# Side-chain changes in a minibinder modelled against cytochrome c'

The starting design is a 63-residue minibinder with three helices, set against a largely helical face of cytochrome c'.

Target sequence: QFAKPEDAVKYRQSALTLMASHFGRMTPVVKGQAPYDAAQIKANVEVLKTLSALPWAAFGPGTEGGDARPEIWSDAASFKQKQQAFQDNIVKLSAAADAGDLDKLRAAFGDVGASCKACHDAYRKKK

Starting binder sequence: QTLEEIFDNHMDDILSQLLYEAFGEEGPKYSEDDLTAEVFEKVVIKSPNDEYVQILIEYLFYL

Computed backbone of the complex, before any changes:
């Protein structure tokens, strides 16, 4: 529970920023420009998976703000579906990292990025 | 420039450049709506501009 809507906005934006950092730092491995260290990738994806569970509680009723469009709250079923697709792709990424399978990691990396875009396109304010 | 200003004012140009790097002259004809998993992966793999790739990733996560 957040004392003020501003606290919820700060929390979810911080969580999403950390997720972007842990996702983006895998880019050199995905590009084939850095060696695939399976243990390092697994540890990083474990952090990303933990972070990926955090933003959603900060979108509760009365937490409008930031760059989030009101449709998150008025069209909550669609938002939940996009949340679920994203989390399913995080599970896929985690499985690829656990297996040490770079080809599967690349595919899941693309799927996570596309599901971020789907939620972004539907629910981020344009200024 | 803040990230918010970049997102609001420069993402069209950044995306056009990333798509050009992935697909050549046909790339800028793609819209943001064309950014499928396979297109995103190719943009990441083909781009020499790691800063623009990271900005795109931050943009896609930011709410």
């Amino acid at each position: 529970q957040f004392a003020k809507p501003e606290d919820a906005v700060k929390y979810r934006q911080s969580a999403l920023t950390l997720m972007a950092s842990h996702f983006g730092r895998m880019t050199p491995v995905v590009k084939g420009q850095a060696p695939y260290d399976a243990a390092q990738i697994k540890a990083n994806v474990e952090v990303l998976k933990t972070l990926s569970a955090l933003p959603w509680a900060a979108f509760g009723p009365g937490t409008e703000g930031g760059d989030a469009r009101p449709e998150i709250w008025s069209d909550a079923a669609s938002f939940k579906q996009k949340q679920q697709a994203f989390q399913d792709n995080i599970v896929k990424l985690s499985a690829a990292a656990d297996a040490g399978d770079l080809d599967k990691l690349r595919a899941a990396f693309g799927d996570v990025g596309a599901s971020c875009k789907a939620c972004h396109d539907a629910y981020r304010k344009k200024k | 420039q803040t990230l918010e200003e970049i997102f609001d004012n420069h993402m069209d140009d950044i995306l056009s450049q990333l798509l050009y790097e992935a697909f050549g002259e046909e790339g800028p004809k793609y819209s943001e709506d064309d950014l499928t998993a396979e297109v995103f992966e190719k943009v990441v793999i083909k781009s020499p501009n790691d800063e623009y790739v990271q900005i795109l990733i931050e943009y896609l996560f930011y709410l």

The binder's second and third helices supply most of the contact. Its Phe40, Val44, Ile57 and Phe61 cover a mostly nonpolar patch around target Ala20, Phe23 and Phe109. Its terminal Leu63 lies against target Phe59, Tyr123 and Arg124, while its first helix reaches target Arg124 and Lys127. All structures and binding outcomes here are predicted from modelled complexes, not measured. Each candidate is compared with the working design, the best one so far, and changes always refer to binder positions.

## 1. E58H

Binder Glu58, in the third helix, only grazes target Ala20. With histidine there, predicted binding is stronger, and this becomes the working design. His58 rests against Ala20, and binder Gln54 gains hydrogen bonds to target Thr27 and the Gly24 backbone. A ring probably suits this small nonpolar surface better than a carboxylate does.

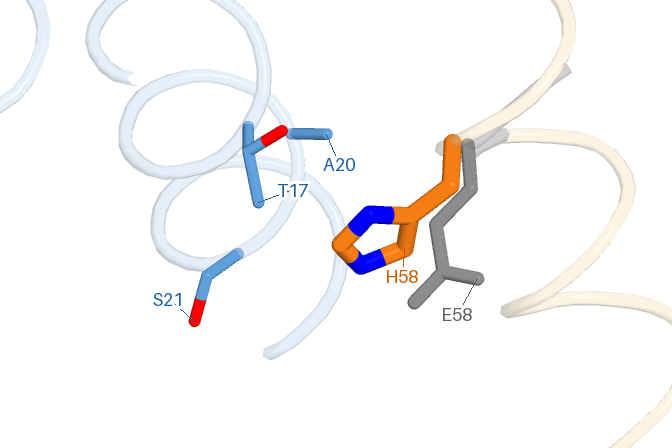
E58H beside target Thr17, Ala20 and Ser21, with the old side chain gray, the new one orange and target residues blue. Here and below, any dashes link polar atoms that lie close in one sampled model; a bond that most other predictions lack is treated as absent in the text.

## 2. Y20K

Binder Tyr20, in the first helix, makes no lasting contact with the target. Predicted binding is about the same with lysine, so the change is not kept. Lys20 makes no lasting contact either, which probably explains the indifference.

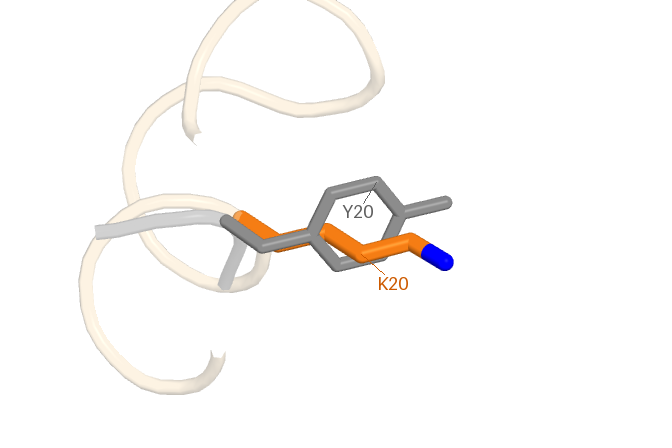
Y20K, with no target residue near enough to draw.

## 3. V43I/D50E/Y62S

Binder Val43 is clear of the target, Asp50 brushes target Thr27, and Tyr62 packs against and hydrogen-bonds to target Gln13. The candidate comes out ahead in the prediction, and all three changes are carried forward.

Ile43 stays clear. Glu50 hydrogen-bonds to target Thr27 and forms a salt bridge with Lys31, while Ser62 hydrogen-bonds to target Arg124. Binder Val44 and Ile45 also reach target Val30. These gains may outweigh the loss of binder Asp8's salt bridge to Arg124 and a hydrogen bond from binder Tyr59 to target His120, although no single change can be credited.

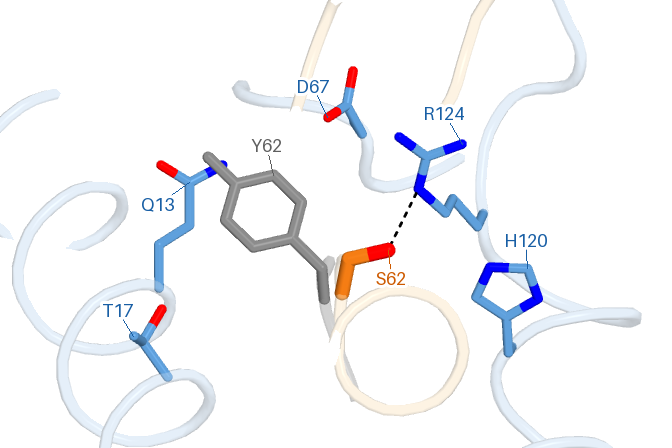
Y62S among target Gln13, Asp67, His120 and Arg124.

## 4. E32R/F40W/F61Q

Binder Glu32 makes a backbone hydrogen bond to target Lys117, near the like-charged Asp121. Binder Phe40 covers target Phe23, Phe109 and Gly113, and Phe61 sits among target Met19, Ala20, Phe23, Phe86 and Cys116. Predicted binding is much weaker, and no reliable complex emerges. Tryptophan may crowd its site, and glutamine would put a polar amide in a greasy pocket, either of which could outweigh any relief of charge repulsion.

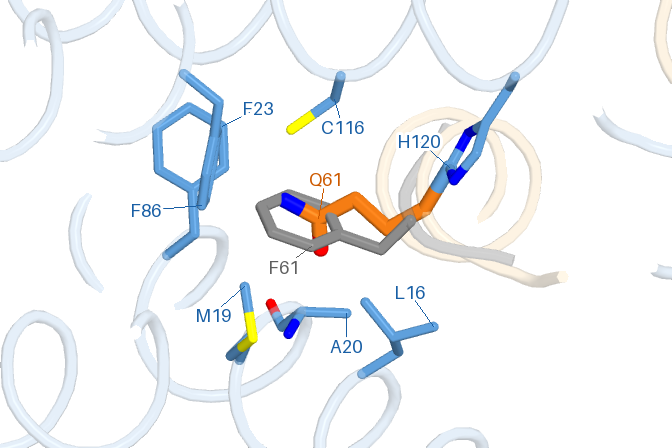
F61Q with target Met19, Ala20, Phe23, Phe86 and Cys116.

## 5. S47A/E50D/H58Y

Binder Ser47 holds target Lys31 through a backbone hydrogen bond, Glu50 engages target Thr27 and Lys31, and His58 lies on target Ala20. The candidate comes out level in the prediction and is set aside.

Ala47 keeps the backbone bond, and Asp50 keeps Thr27 but loses the salt bridge. Tyr58 spreads across target Thr17, Ala20 and Ser21, while packing on target Val30 disappears. Gains and losses may cancel.

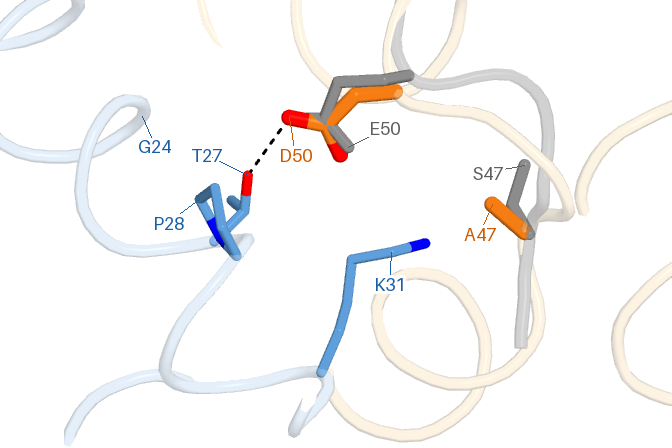
E50D and S47A near target Thr27, Pro28 and Lys31.

## 6. T36W/E50G/L63Y

Binder Thr36 skims target Ala114, Glu50 bonds to target Thr27 and Lys31, and Leu63 nestles against target Leu16, Phe59, Tyr123 and Arg124. This candidate falls far behind in the prediction, without a dependable placement on the target. Glycine removes the polar side chain and may loosen the third helix, while tyrosine may be too large for the leucine's pocket.

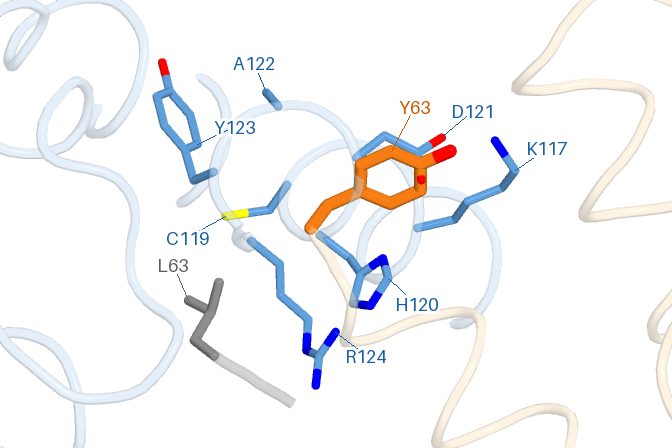
L63Y overlaid on the earlier design's pose, near target His120, Tyr123 and Arg124.

## 7. Y20K

Binder Tyr20 still has no stable partner on the target. Replacing it with lysine leaves predicted binding essentially unchanged, and tyrosine stays. The lysine likewise remains outside the interface.

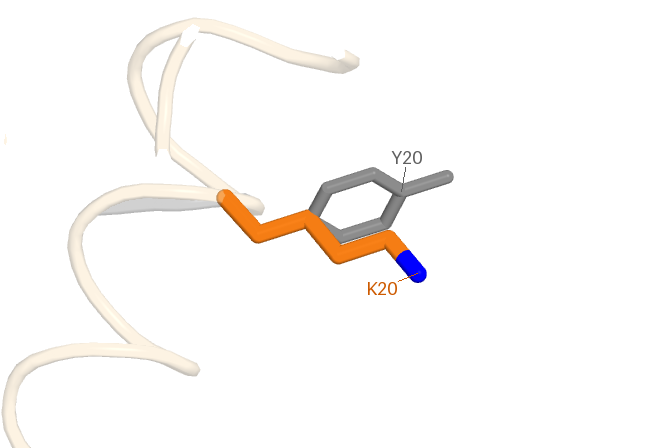
Y20K, with no target residue within drawing range.

## 8. D33S/I57K/L63D

Binder Asp33 sits near the like-charged target Asp121, Ile57 covers target Ala20, Phe23 and Gly24, and Leu63 fills the pocket by target Phe59 and Tyr123. Predicted binding is far weaker, and the model finds no convincing arrangement. Burying charges at two nonpolar sites probably costs more than removing one repulsion can repay.

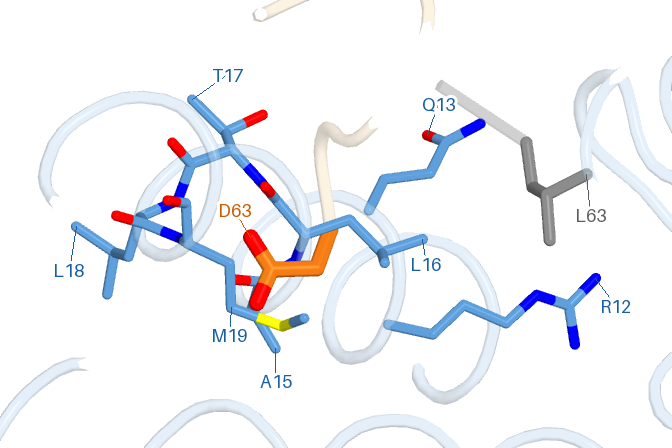
L63D superimposed on the earlier design's pose, near target Gln13, Leu16 and Thr17.

## 9. V44I/V53N/L63V

Binder Val44 packs against target Thr27, Val30 and Phe109, and its backbone bonds to Lys31. Binder Val53 grazes target Thr27, and Leu63 touches target Leu16, Phe59, Tyr123 and Arg124. The prediction puts this candidate far behind.

Ile44 loses Val30 and the Lys31 bond, and Asn53 merely brushes Lys31. Val63 gains target Ala68 and a backbone bond to Gln13 but no longer packs on Tyr123 or Arg124. Shape therefore seems to matter at these sites, as well as hydrophobicity.

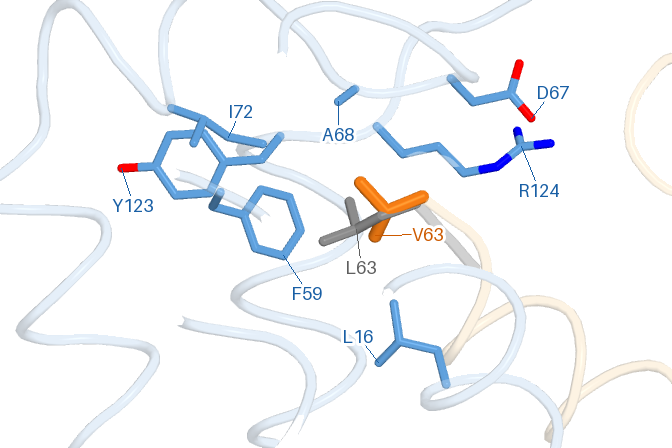
L63V among target Leu16, Phe59, Ala68, Tyr123 and Arg124.

## 10. D12P/T36D/S47A

Binder Asp12, in the first helix, is away from the target. In the loops, Thr36 skims target Ala114 and Ser47 bonds through its backbone to target Lys31. Predicted binding is stronger, and the working design takes all three changes. The new residues keep the same contacts, so these do not explain the gain. An effect on the binder's own conformation is possible.

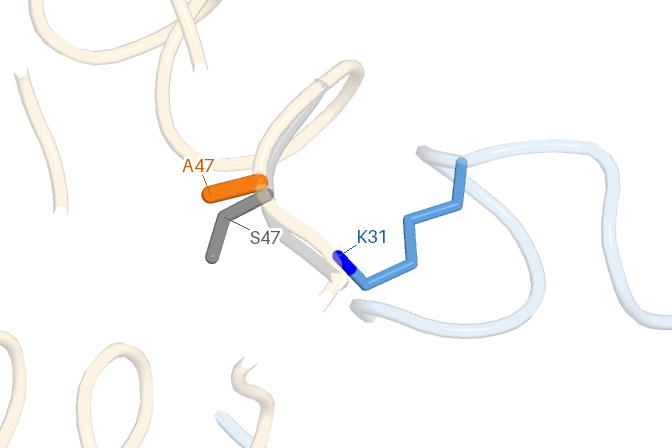
S47A beside target Lys31.

## 11. H10E

Binder His10, in the first helix, has no persistent target contact. With glutamate, predicted binding is weaker, so histidine stays. Glu10 has no such contact either, but binder Val44 loses target Val30 and its backbone bond to Lys31, while Leu63 gains target Leu16. The effect appears indirect, perhaps through a shift in how the binder sits.

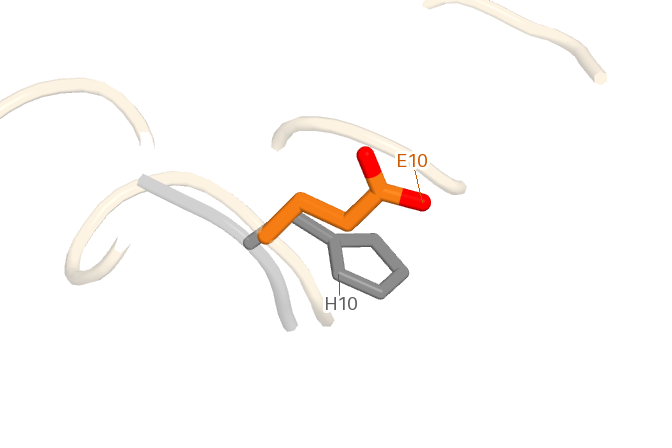
H10E, with no target residue close enough to show.

## 12. F7M/H10E/P28E

Binder Phe7 leans on target Arg124, whereas His10 and the loop residue Pro28 lie outside the interface. The candidate comes out behind in the prediction. Met7 loses Arg124, neither glutamate engages the target, and the Val30 packing and Val44's bond to target Lys31 disappear. H10E alone already lowers the prediction, so the other changes need not be responsible.

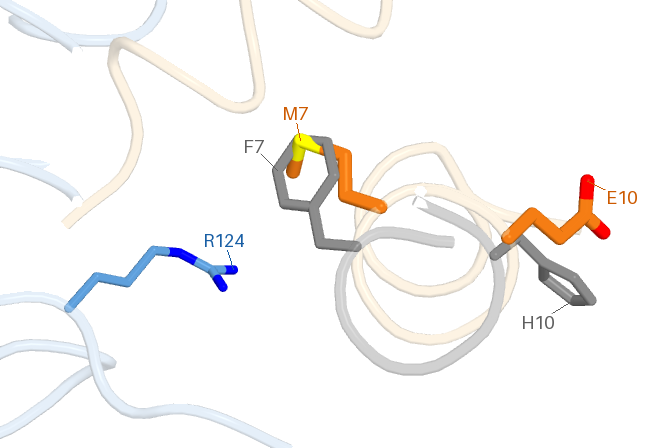
F7M and H10E, shown with target Arg124.

## 13. L35I/I57V/H58R

Binder Leu35 rests on target Lys117, Ile57 on target Ala20, Phe23 and Gly24, and His58 on target Ala20. Predicted binding is much weaker.

Ile35 and Val57 keep the same partners, but Arg58 only grazes target Thr17 and Ala20. Binder Val44 leaves target Thr27 and Val30, and Glu50 loses its Thr27 bond. Despite some new contacts nearby, the smaller valine and flexible arginine may seat the third helix less well.

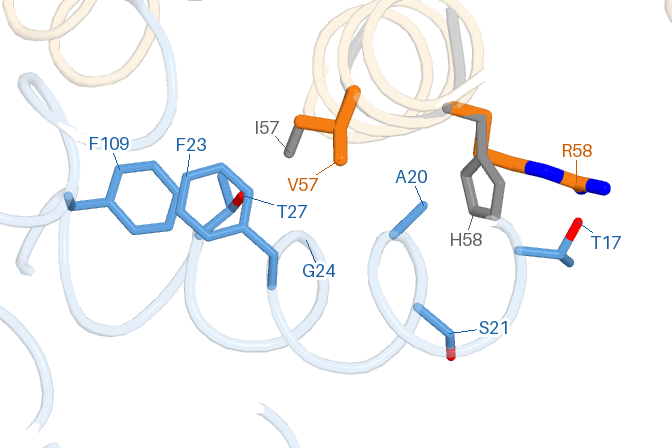
I57V and H58R facing target Thr17, Ala20, Phe23 and Gly24.

## 14. F7M/K42E/K46N

Binder Phe7 packs against target Arg124, while Lys42 and Lys46, in the second helix, have no lasting target partners. The candidate lands far behind in the prediction. Met7 keeps Arg124 here, and Glu42 and Asn46 make no stable contact, but binder Val44 and Ile45 lose target Val30. The contacts scarcely explain so large a drop; losing the lysines may unsettle the binder itself.

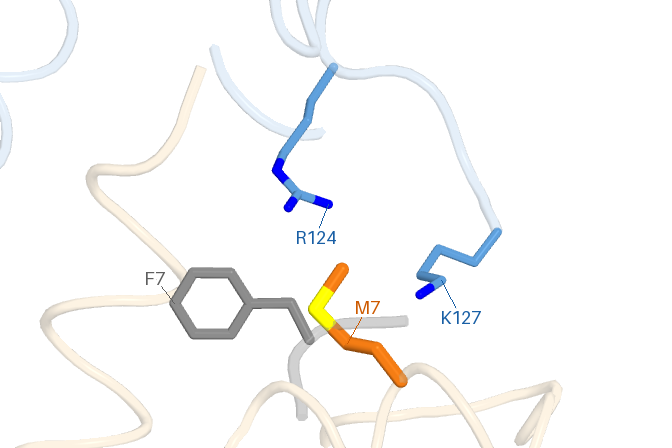
F7M next to target Arg124 and Lys127.

## 15. V44F/I57V/S62N

Binder Val44 sits against target Thr27, Val30 and Phe109, Ile57 covers target Ala20, Phe23 and Gly24, and Ser62 hydrogen-bonds to target Arg124. Predicted binding is far weaker.

Val57 keeps its partners and Asn62 still engages Arg124. Phe44, however, packs on target Phe23 and Phe109, while binder Phe40 leaves both for target Ala114 and Lys117. The new ring appears to displace its neighbour, although the other changes may contribute.

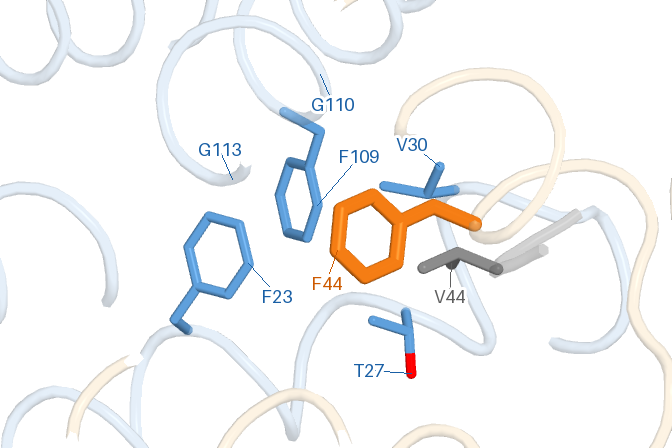
V44F among target Phe23, Thr27, Val30 and Phe109.

## 16. E50D/H58A/S62R

Binder Glu50 bonds to target Thr27 and Lys31, His58 covers target Ala20, and Ser62 bonds to target Arg124. In the prediction, this candidate comes out behind.

Asp50 keeps only the salt bridge, and Ala58 hardly reaches Ala20. Arg62 gains several contacts, including a salt bridge to target Asp67, but binder Leu63 loses its backbone hydrogen bonds to target Asp67 and Ala68. The new charge pair apparently cannot offset the losses.

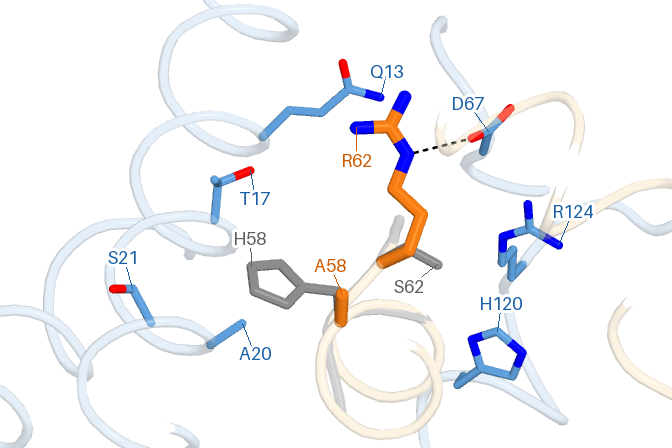
S62R and H58A with target Gln13, Ala20, Asp67, His120 and Arg124.

## 17. Q54M/I57S/F61R

Binder Gln54 hydrogen-bonds to target Gly24 and Thr27, while Ile57 and Phe61 cover the patch around target Ala20 and Phe23. Predicted binding is much weaker, with no trustworthy complex. Methionine cannot replace the amide's hydrogen bonds, serine offers little packing, and arginine brings charge to a nonpolar pocket. Together they probably undo the third helix's grip.

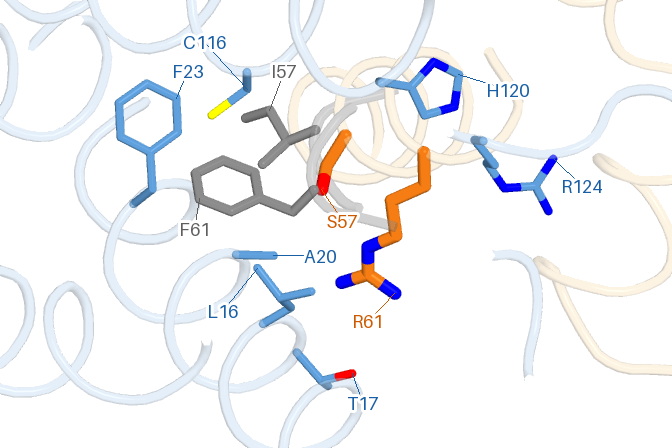
F61R and I57S laid over the earlier design's pose, near target Ala20, Phe23 and Cys116.

## 18. Y20K

Binder Tyr20 remains out of steady contact with the target. The lysine candidate ties with the working design in the prediction and is not adopted. Lys20 also finds no partner, consistent with a position that contributes little to the interface.

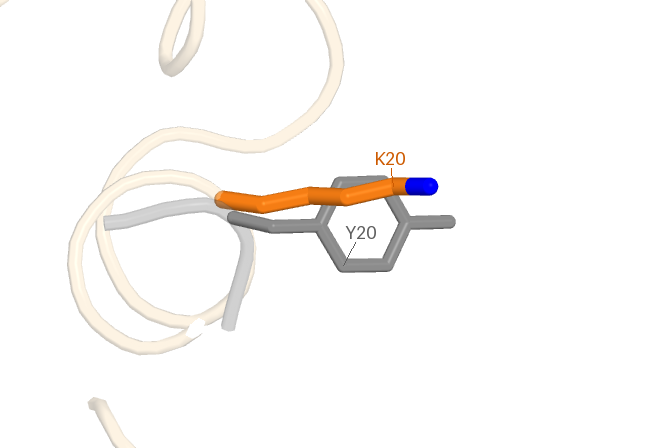
Y20K, with no target residue near enough to appear.

## 19. E41A/V44Q/L60R

Binder Glu41 packs against target Arg106, Val44 against target Thr27, Val30 and Phe109, and Leu60 against target Lys117. The candidate trails far behind in the prediction and has no well-defined placement. Alanine shortens the reach to Arg106, glutamine puts polarity into a largely nonpolar site, and arginine may be repelled by Lys117. Their separate effects are unknown.

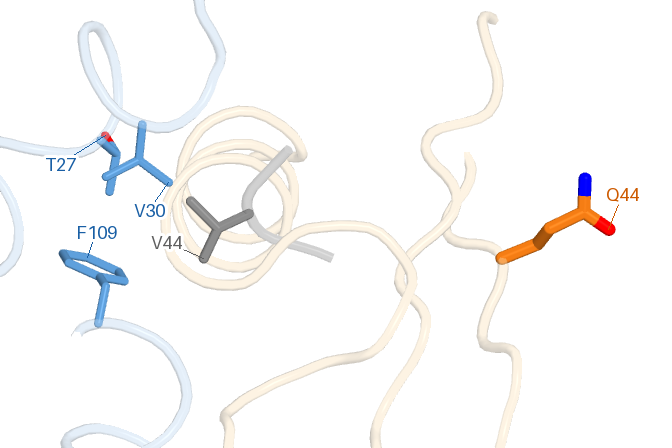
V44Q placed on the earlier design's pose, beside target Thr27, Val30 and Phe109.

## The final design and what the predictions favor

The best design is candidate 10, which carries D12P/T36D/V43I/S47A/D50E/E58H/Y62S. Its predicted binding is far stronger than that of the starting design, and its interface is modelled with confidence.

Final binder sequence: QTLEEIFDNHMPDILSQLLYEAFGEEGPKYSEDDLDAEVFEKIVIKAPNEEYVQILIHYLFSL

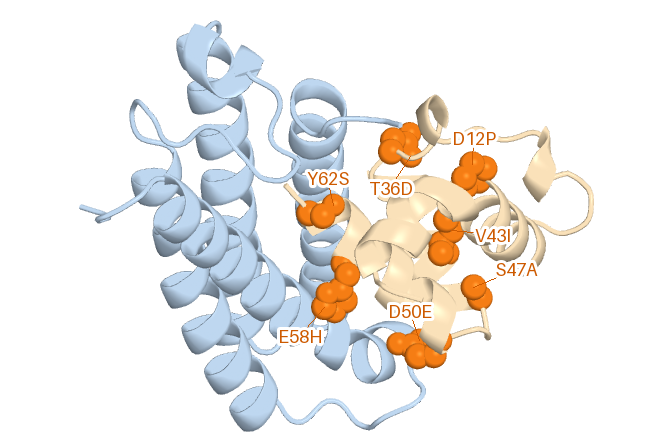
The whole final complex, with the target pale blue, the binder pale orange and side chains that differ from the start as orange spheres.

The predictions favor a closely fitted hydrophobic centre: binder Phe40 and Phe61 around target Phe23, Val44 against target Val30 and Phe109, Ile57 over target Ala20 and Gly24, and Leu63 by target Phe59 and Tyr123. Every candidate altering one of these falls far behind, though always with accompanying changes.

At the rim, they favor a ring at binder position 58 over target Ala20, and polar side chains such as Gln54 and Glu50 toward target Thr27 and Lys31. A small hydrogen-bonding residue at binder position 62 suits target Arg124, while position 47 bonds through its backbone and accepts serine or alanine.

The predictions argue against charged or polar groups in the centre, resizing its side chains, and crowding the binder's terminal backbone bonds to target Asp67 and Ala68. Positions outside the interface also need care: binder position 20 tolerates lysine, but glutamate at position 10 weakens predicted binding without touching the target.